The starting design is a 70-residue minibinder whose three helices lie against a mostly helical surface of its target, a CIDE-N domain-containing protein from Eucarida.

Target: MNKPVRVWSQDRKRRYGVVASSFNEAVQKGAAKLGLPDPTTVTLVLEEDGTAVDEDYWETIPPDTKLILLSGDEVWKPSPLSVPSNLLLVSDEPDSAIDDAQKACNLLNAIQDNPASVALLSLSDLEIIKDADLSSSDSSMKLQELCIEFYVKKKKEAEAMEFVDLLKEHLKGNE

Starting binder: SPAAPRRLLRRIDRFERYLRWMDRLIDRAKARFGPQAAAVLRLVLGHSPQKRYELEQIVARGRRVLRAEQ

Predicted complex (target, then binder):
Amino acid sequence: MNKPVRVWSQDRKRRYGVVASSFNEAVQKGAAKLGLPDPTTVTLVLEEDGTAVDEDYWETIPPDTKLILLSGDEVWKPSPLSVPSNLLLVSDEPDSAIDDAQKACNLLNAIQDNPASVALLSLSDLEIIKDADLSSSDSSMKLQELCIEFYVKKKKEAEAMEFVDLLKEHLKGNE
Amino acid sequence: SPAAPRRLLRRIDRFERYLRWMDRLIDRAKARFGPQAAAVLRLVLGHSPQKRYELEQIVARGRRVLRAEQ
Repeated sequence: MNKPVRVWSQDRKRRYGVVASSFNEAVQKGAAKLGLPDPTTVTLVLEEDGTAVDEDYWETIPPDTKLILLSGDEVWKPSPLSVPSNLLLVSDEPDSAIDDAQKACNLLNAIQDNPASVALLSLSDLEIIKDADLSSSDSSMKLQELCIEFYVKKKKEAEAMEFVDLLKEHLKGNE
Repeated sequence: SPAAPRRLLRRIDRFERYLRWMDRLIDRAKARFGPQAAAVLRLVLGHSPQKRYELEQIVARGRRVLRAEQ
């Protein structure tokens, strides 16, 4: 069954439509349209969230689905338009006259519409949210719970990456 | 020294628990806020599928080498 799909480059700047009856045909036609040199290195992902598309999943996607072809070492990245603009406003403002409880409320309001933005908050910002008393709002408490988990992640991240570097050095020394 | 490989193996175990905890965090974000939020989190947190595969390969090799040194 022929299925029209949209095939985009990794940077989303080159965009074509192809009609394909199989996963392999979509990869071949998409690679040709996008000028990718080696279709055997191509992986197909959903533009929306980077979910890999294989032969079985190809059968489930609707017509006109946006797909990205990743060639070689390319990785999926979210659209620049998906980054919440209100997180930029939070990161730009000085904290001069605002107490910690008000800062927590401001931060939660800024991320409420796009909670993935919590990953861009500093450890200091997350600590303010973690310690805030939000018992008056169930929705704020659930968002606080997520922020506490990201706080723990941020505290552990430096140790985790330092360990990866240590392990790489050990493996070099024991060739 | 036999103590050094044992300490590194314990740190590998802790690092693998960190990776599994990250998986649960991303899954919870996906369930609560949708697949695009989870995808942004993977990228921002440096846990893209390709980077995650690289980390798992390093850990697997490290465990094998360190066990041979014990």

Binder helix 1 runs along the target from about L143 to L167, helix 2 meets target A119 and F150, and helix 3 covers target V164 to N174. Every structure and outcome here is a computed prediction, untested by experiment. Each step makes replacements in the current lead, the best binder so far.

What happens with F15I, in helix 1?

Result: The variant is predicted to bind far worse. The phenylalanine ring lies against target A160, F163 and V164, and with isoleucine the binder has no reliable placement. A smaller, branched side chain probably cannot cover this hydrophobic patch as the ring does.

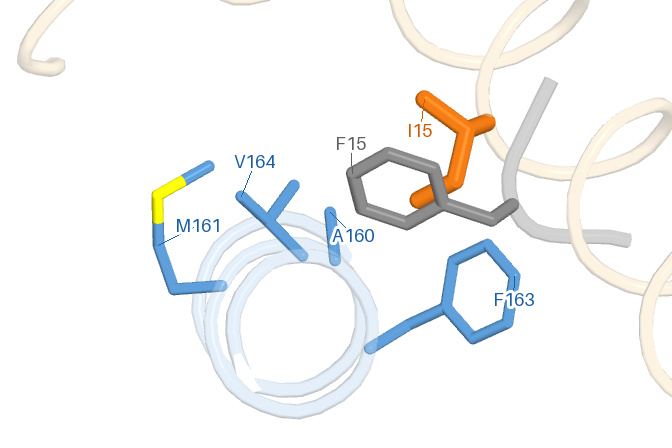
F15I beside target A160, F163 and V164, with the old side chain gray, the new one orange and target residues blue. Only one of the repeated predictions is pictured each time, with dashes for its possible hydrogen bonds; the description keeps to bonds found in a majority of the models.

How do R14I and R32M in helix 1 fare alongside Q50Y and G62I in helix 3?

Result: They come out far behind in the prediction. The binder's position becomes uncertain, so new contacts cannot be read. Isoleucine cannot keep R14's salt bridge to target E159, a plausible cost, while the other three positions had little or no target contact. No single replacement can be blamed.

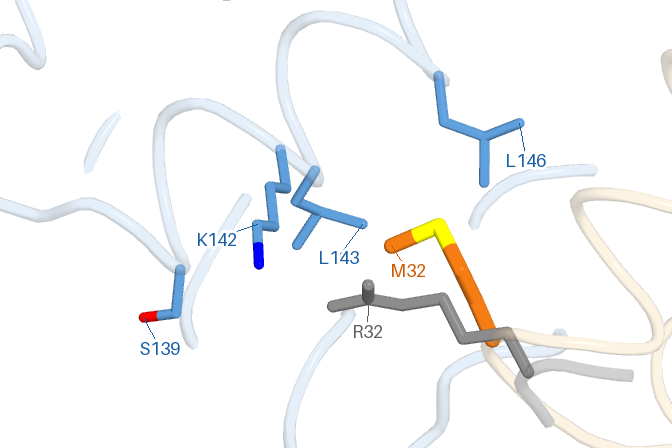
R32M with target S139, K142, L143 and L146.

What does L45A do in helix 2?

Result: Predicted affinity is far higher, and this becomes the current lead. Leucine rested against target F150 and K153. Alanine still touches F150, and its backbone forms a hydrogen bond to K153. Elsewhere, binder R32 gains salt bridges to target E145 and E149, and binder W21 trades target E149 for K156. The smaller side chain may let the helices settle more snugly.

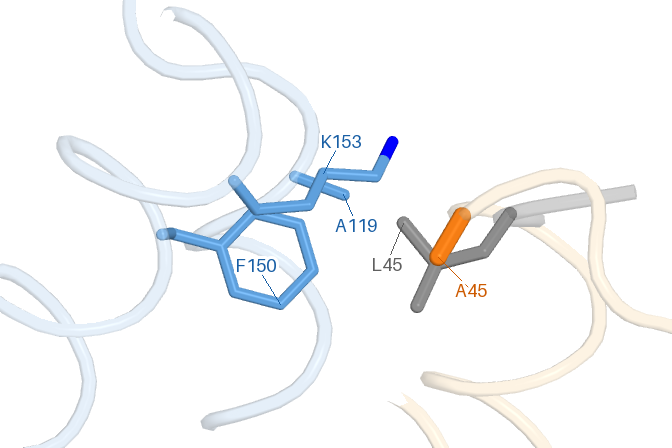
L45A with target A119, F150 and K153.

Does V59M, in helix 3, change anything?

Result: Predicted binding is about the same, so valine stays. Valine only grazes target L167, whereas the longer methionine reaches both F163 and L167. Meanwhile, helix 2 loses contact with target D49 and P78, which may cancel the gain.

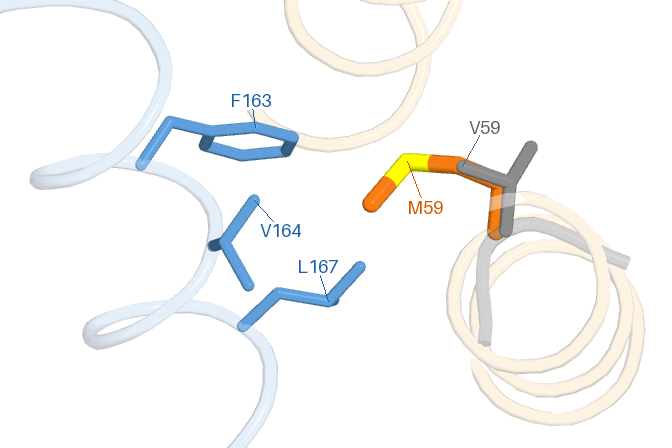
V59M near target F163, V164 and L167, with the old binder laid onto the new pose.

What about L25N in helix 1 with L66R in helix 3?

Result: The modelled interface deteriorates sharply. In the lead, binder L25 sits against target E149 and binder L66 against target H170, but the variant finds no dependable binding position. Both replacements put polar groups where leucines provided packing, and either could be responsible.

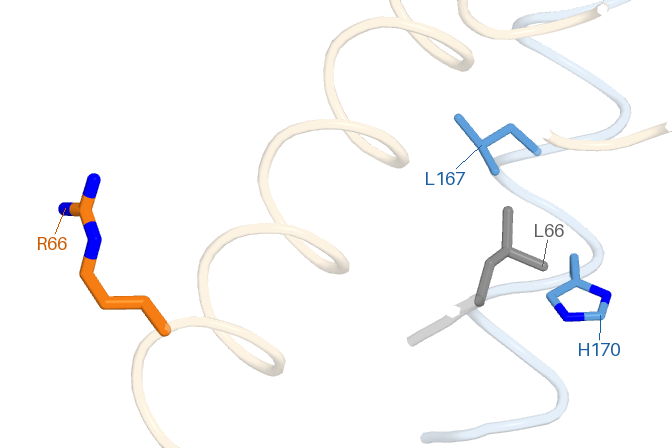
L66R near target L167 and H170, with the variant laid onto the earlier design's pose.

How does helix 1 take Y18W?

Result: Predicted affinity is much lower. Tyrosine contacts target K156 and A160, and tryptophan adds E157 and M161. However, binder R14 loses its salt bridge to target E159, and binder L41 and A45 lose target A116 and F150, respectively. The bigger ring seems to gain local contact at the expense of the wider fit.

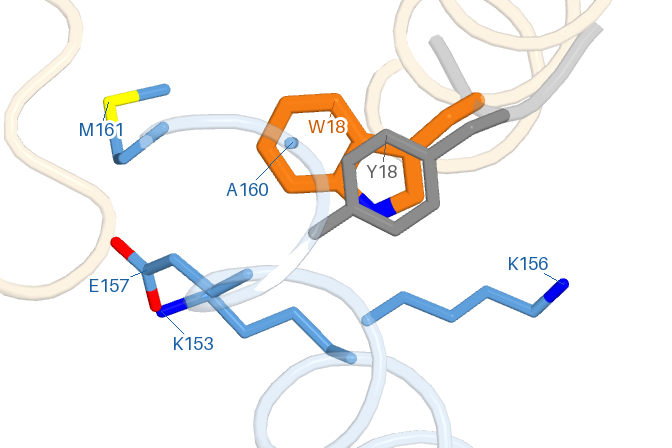
Y18W with target K156, E157, A160 and M161.

What follows from Q36R and L43Y, both in helix 2?

Result: The pair is predicted to bind better and joins the current lead. Glutamine only skimmed the target's loops, while arginine forms a salt bridge with target E47 and rests on E48, despite the nearby positive charge of K66. Tyrosine keeps leucine's contact with target P78 and adds K77. Binder P35 and V40 also pick up target D49 and S82. A closer hold on the loops probably helps, though the two contributions cannot be separated.

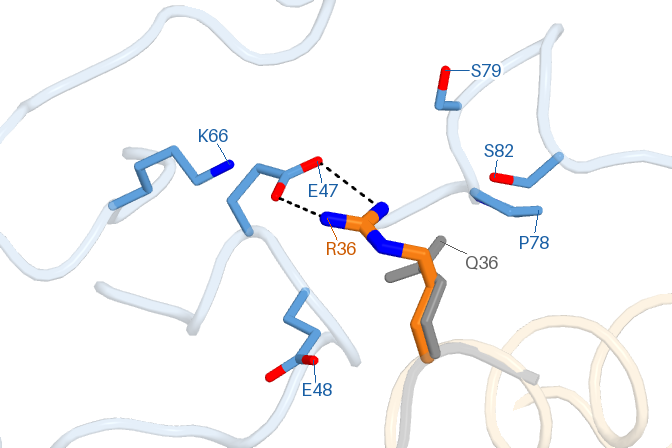
Q36R with target E47, E48 and K66.

And V40T with V44Y, in the same helix?

Result: The prediction is essentially level, and the lead is unchanged. Threonine keeps target A116 and exchanges S82 for P78 and L81. Tyrosine leaves target A119 for those same two loop residues, and binder L25 loses target F150. Contact appears to be redistributed without net benefit.

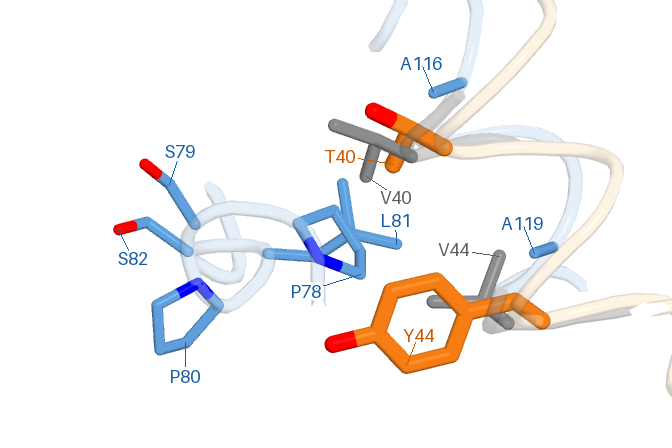
V40T and V44Y with target P78, L81, S82, A116 and A119.

Where do Y18Q and R32Y in helix 1, plus A39R and Y43L in helix 2, leave the design?

Result: It falls far behind in the prediction. The binder shifts, and glutamine only brushes target K156 and A160. Positions 39 and 43 lose steady contact with the target's loops. The new tyrosine lies against target K142, L143 and L146 but gives up arginine's salt bridges to E145 and E149, and binder R14 loses its bridge too. Any of these losses could matter.

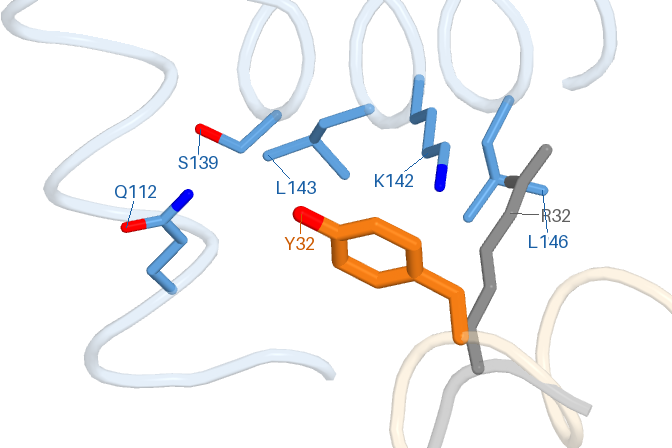
R32Y near target K142, L143 and L146, with the old binder laid onto the new pose.

What is the effect of I58L, in helix 3?

Result: Predicted affinity hardly moves, and the lead stands. Both side chains lie against target L167 and K168, suggesting that this site accepts either branching pattern.

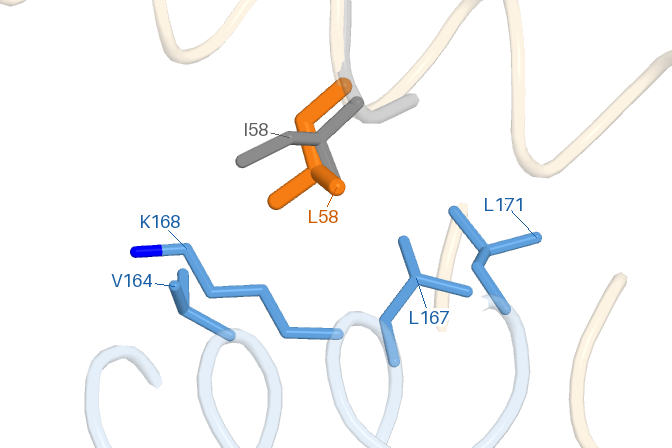
I58L with target V164, L167, K168 and L171.

How do A29S, R36M, L41I and R61N, spread across all three helices, compare?

Result: This variant is predicted to bind much worse. Methionine gives up the salt bridge to target E47, and isoleucine keeps target F150 but loses A116. Asparagine drops arginine's hydrogen bond to the backbone of target L171. Serine, like alanine, scarcely reaches target L146. Several anchors loosen together, which probably explains the decline.

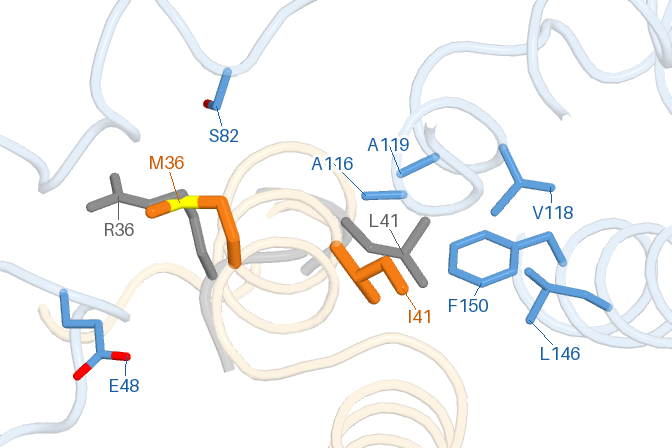
L41I and R36M with target E48, A116 and F150.

What comes of W21M and L25M in helix 1, combined with V40T and I58L?

Result: The modelled interface improves, and all four enter the current lead. M21 keeps target K153 and K156 but releases V152, while M25 retains target E149 and F150. T40 trades target S82 for P78, and L58 adds target V164. Binder Y43 also gains a hydrogen bond to the backbone of target W76. Flexible methionines may ease the fit, but neither is tested alone. I58L by itself made little difference earlier.

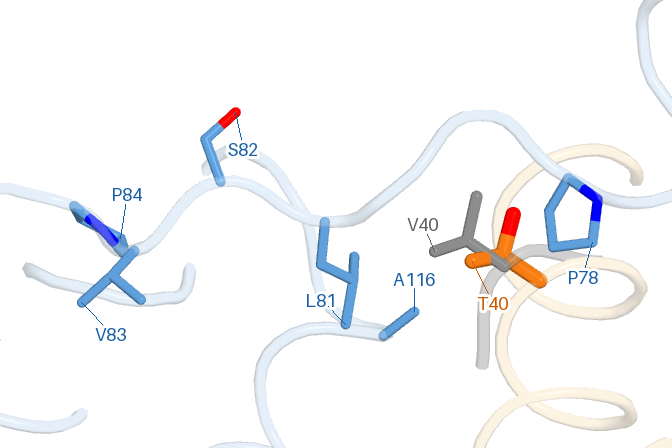
V40T with target P78, S82 and A116.

Do A4R in helix 1 and A37V in helix 2 make a difference?

Result: The prediction is roughly a tie, and neither is kept. Arginine only brushes target L166 and H170, and valine firms up a light contact with target P115. Binder R32 regains its bridge to target E149, but binder Y43 loses target W76, so gains and losses may balance.

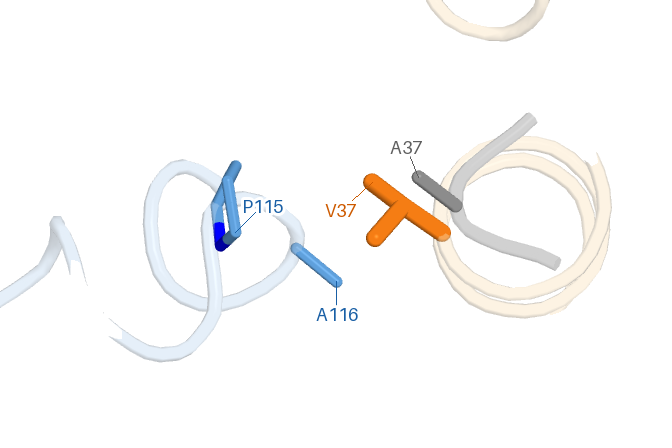
A37V with target P115 and A116.

What if R32H in helix 1 and L41I in helix 2 accompany Q50W and G62W in helix 3?

Result: Predicted affinity drops steeply. Histidine loses the salt bridge to target E145, isoleucine exchanges target F150 for L146, and binder W50 finds no lasting partner. W62 gains contact with target L167, H170 and L171, yet binder L8 and I12 lose contacts in that same stretch. Bulk in place of glycine may crowd out helix 1, although this step does not isolate that effect.

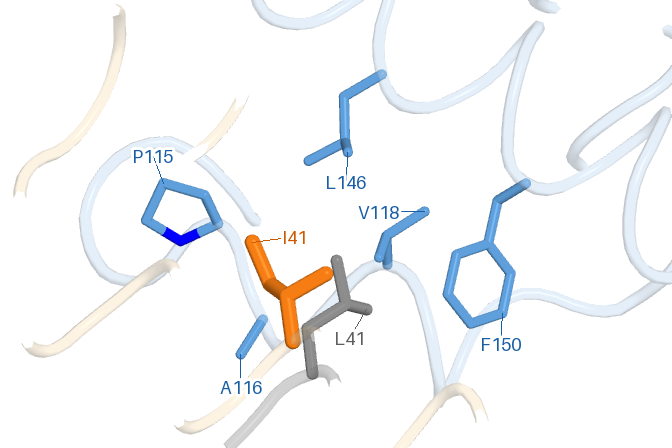
L41I with target A116, L146 and F150.

How does the binder respond to R14K, L41T, A45S and L66F, across its three helices?

Result: It comes out behind in the prediction. Lysine preserves the bridge to target E159. Serine keeps the backbone hydrogen bond to target K153 and touches F150, and phenylalanine adds target L167 to H170. Threonine, though, hardly reaches target A116 and F150, and binder Y43 loses target W76. Looser packing along helix 2 is a plausible cause.

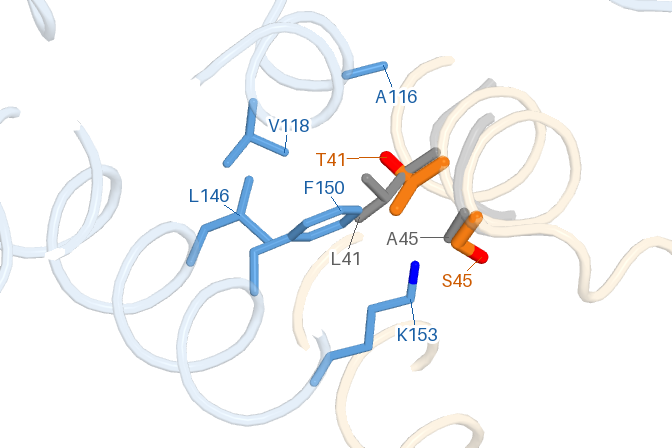
A45S and L41T with target A116, F150 and K153.

The best design overall carries W21M, L25M, Q36R, V40T, L43Y, L45A and I58L. It is predicted to bind far better than the start, with a confidently modelled interface.

Final binder: SPAAPRRLLRRIDRFERYLRMMDRMIDRAKARFGPRAAATLRYVAGHSPQKRYELEQLVARGRRVLRAEQ

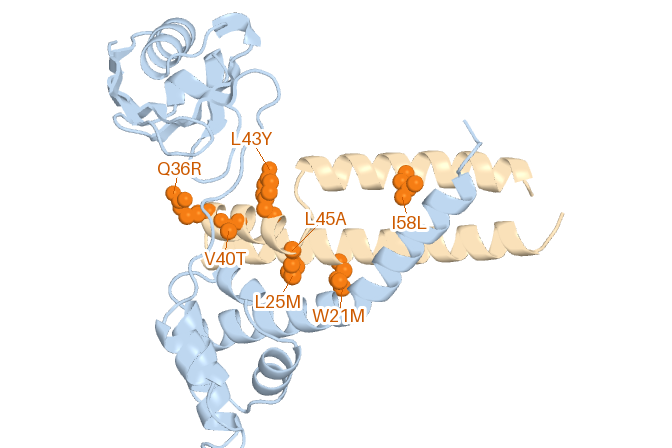
The final complex, with the target pale blue, the binder pale orange and side chains that differ from the start as orange spheres.

Against this target, the predictions favor a hydrophobic helix 1 face bordered by positive charge. Binder F15 covers target A160, F163 and V164, Y18 suits its site better than tryptophan, and methionines fit at 21 and 25. Binder R14, R28 and R32 pair with target E159, E149 and E145, respectively.

On helix 2, the clearest predicted gain is alanine in place of leucine at 45. The favored design also keeps leucine at 41 against target A116 and F150, and reaches the loops with arginine at 36 for target E47 and tyrosine at 43 for target W76 to P78. On helix 3, position 58 accepts leucine or isoleucine, while binder R61 and L66 hold target L171 and H170.

The predictions argue most directly against swapping the ring at 15 for isoleucine or enlarging the one at 18. Less certainly, because those replacements came in groups, they discourage removing salt bridges, making the packing residues at 25, 41 or 66 polar, and adding bulk at 62.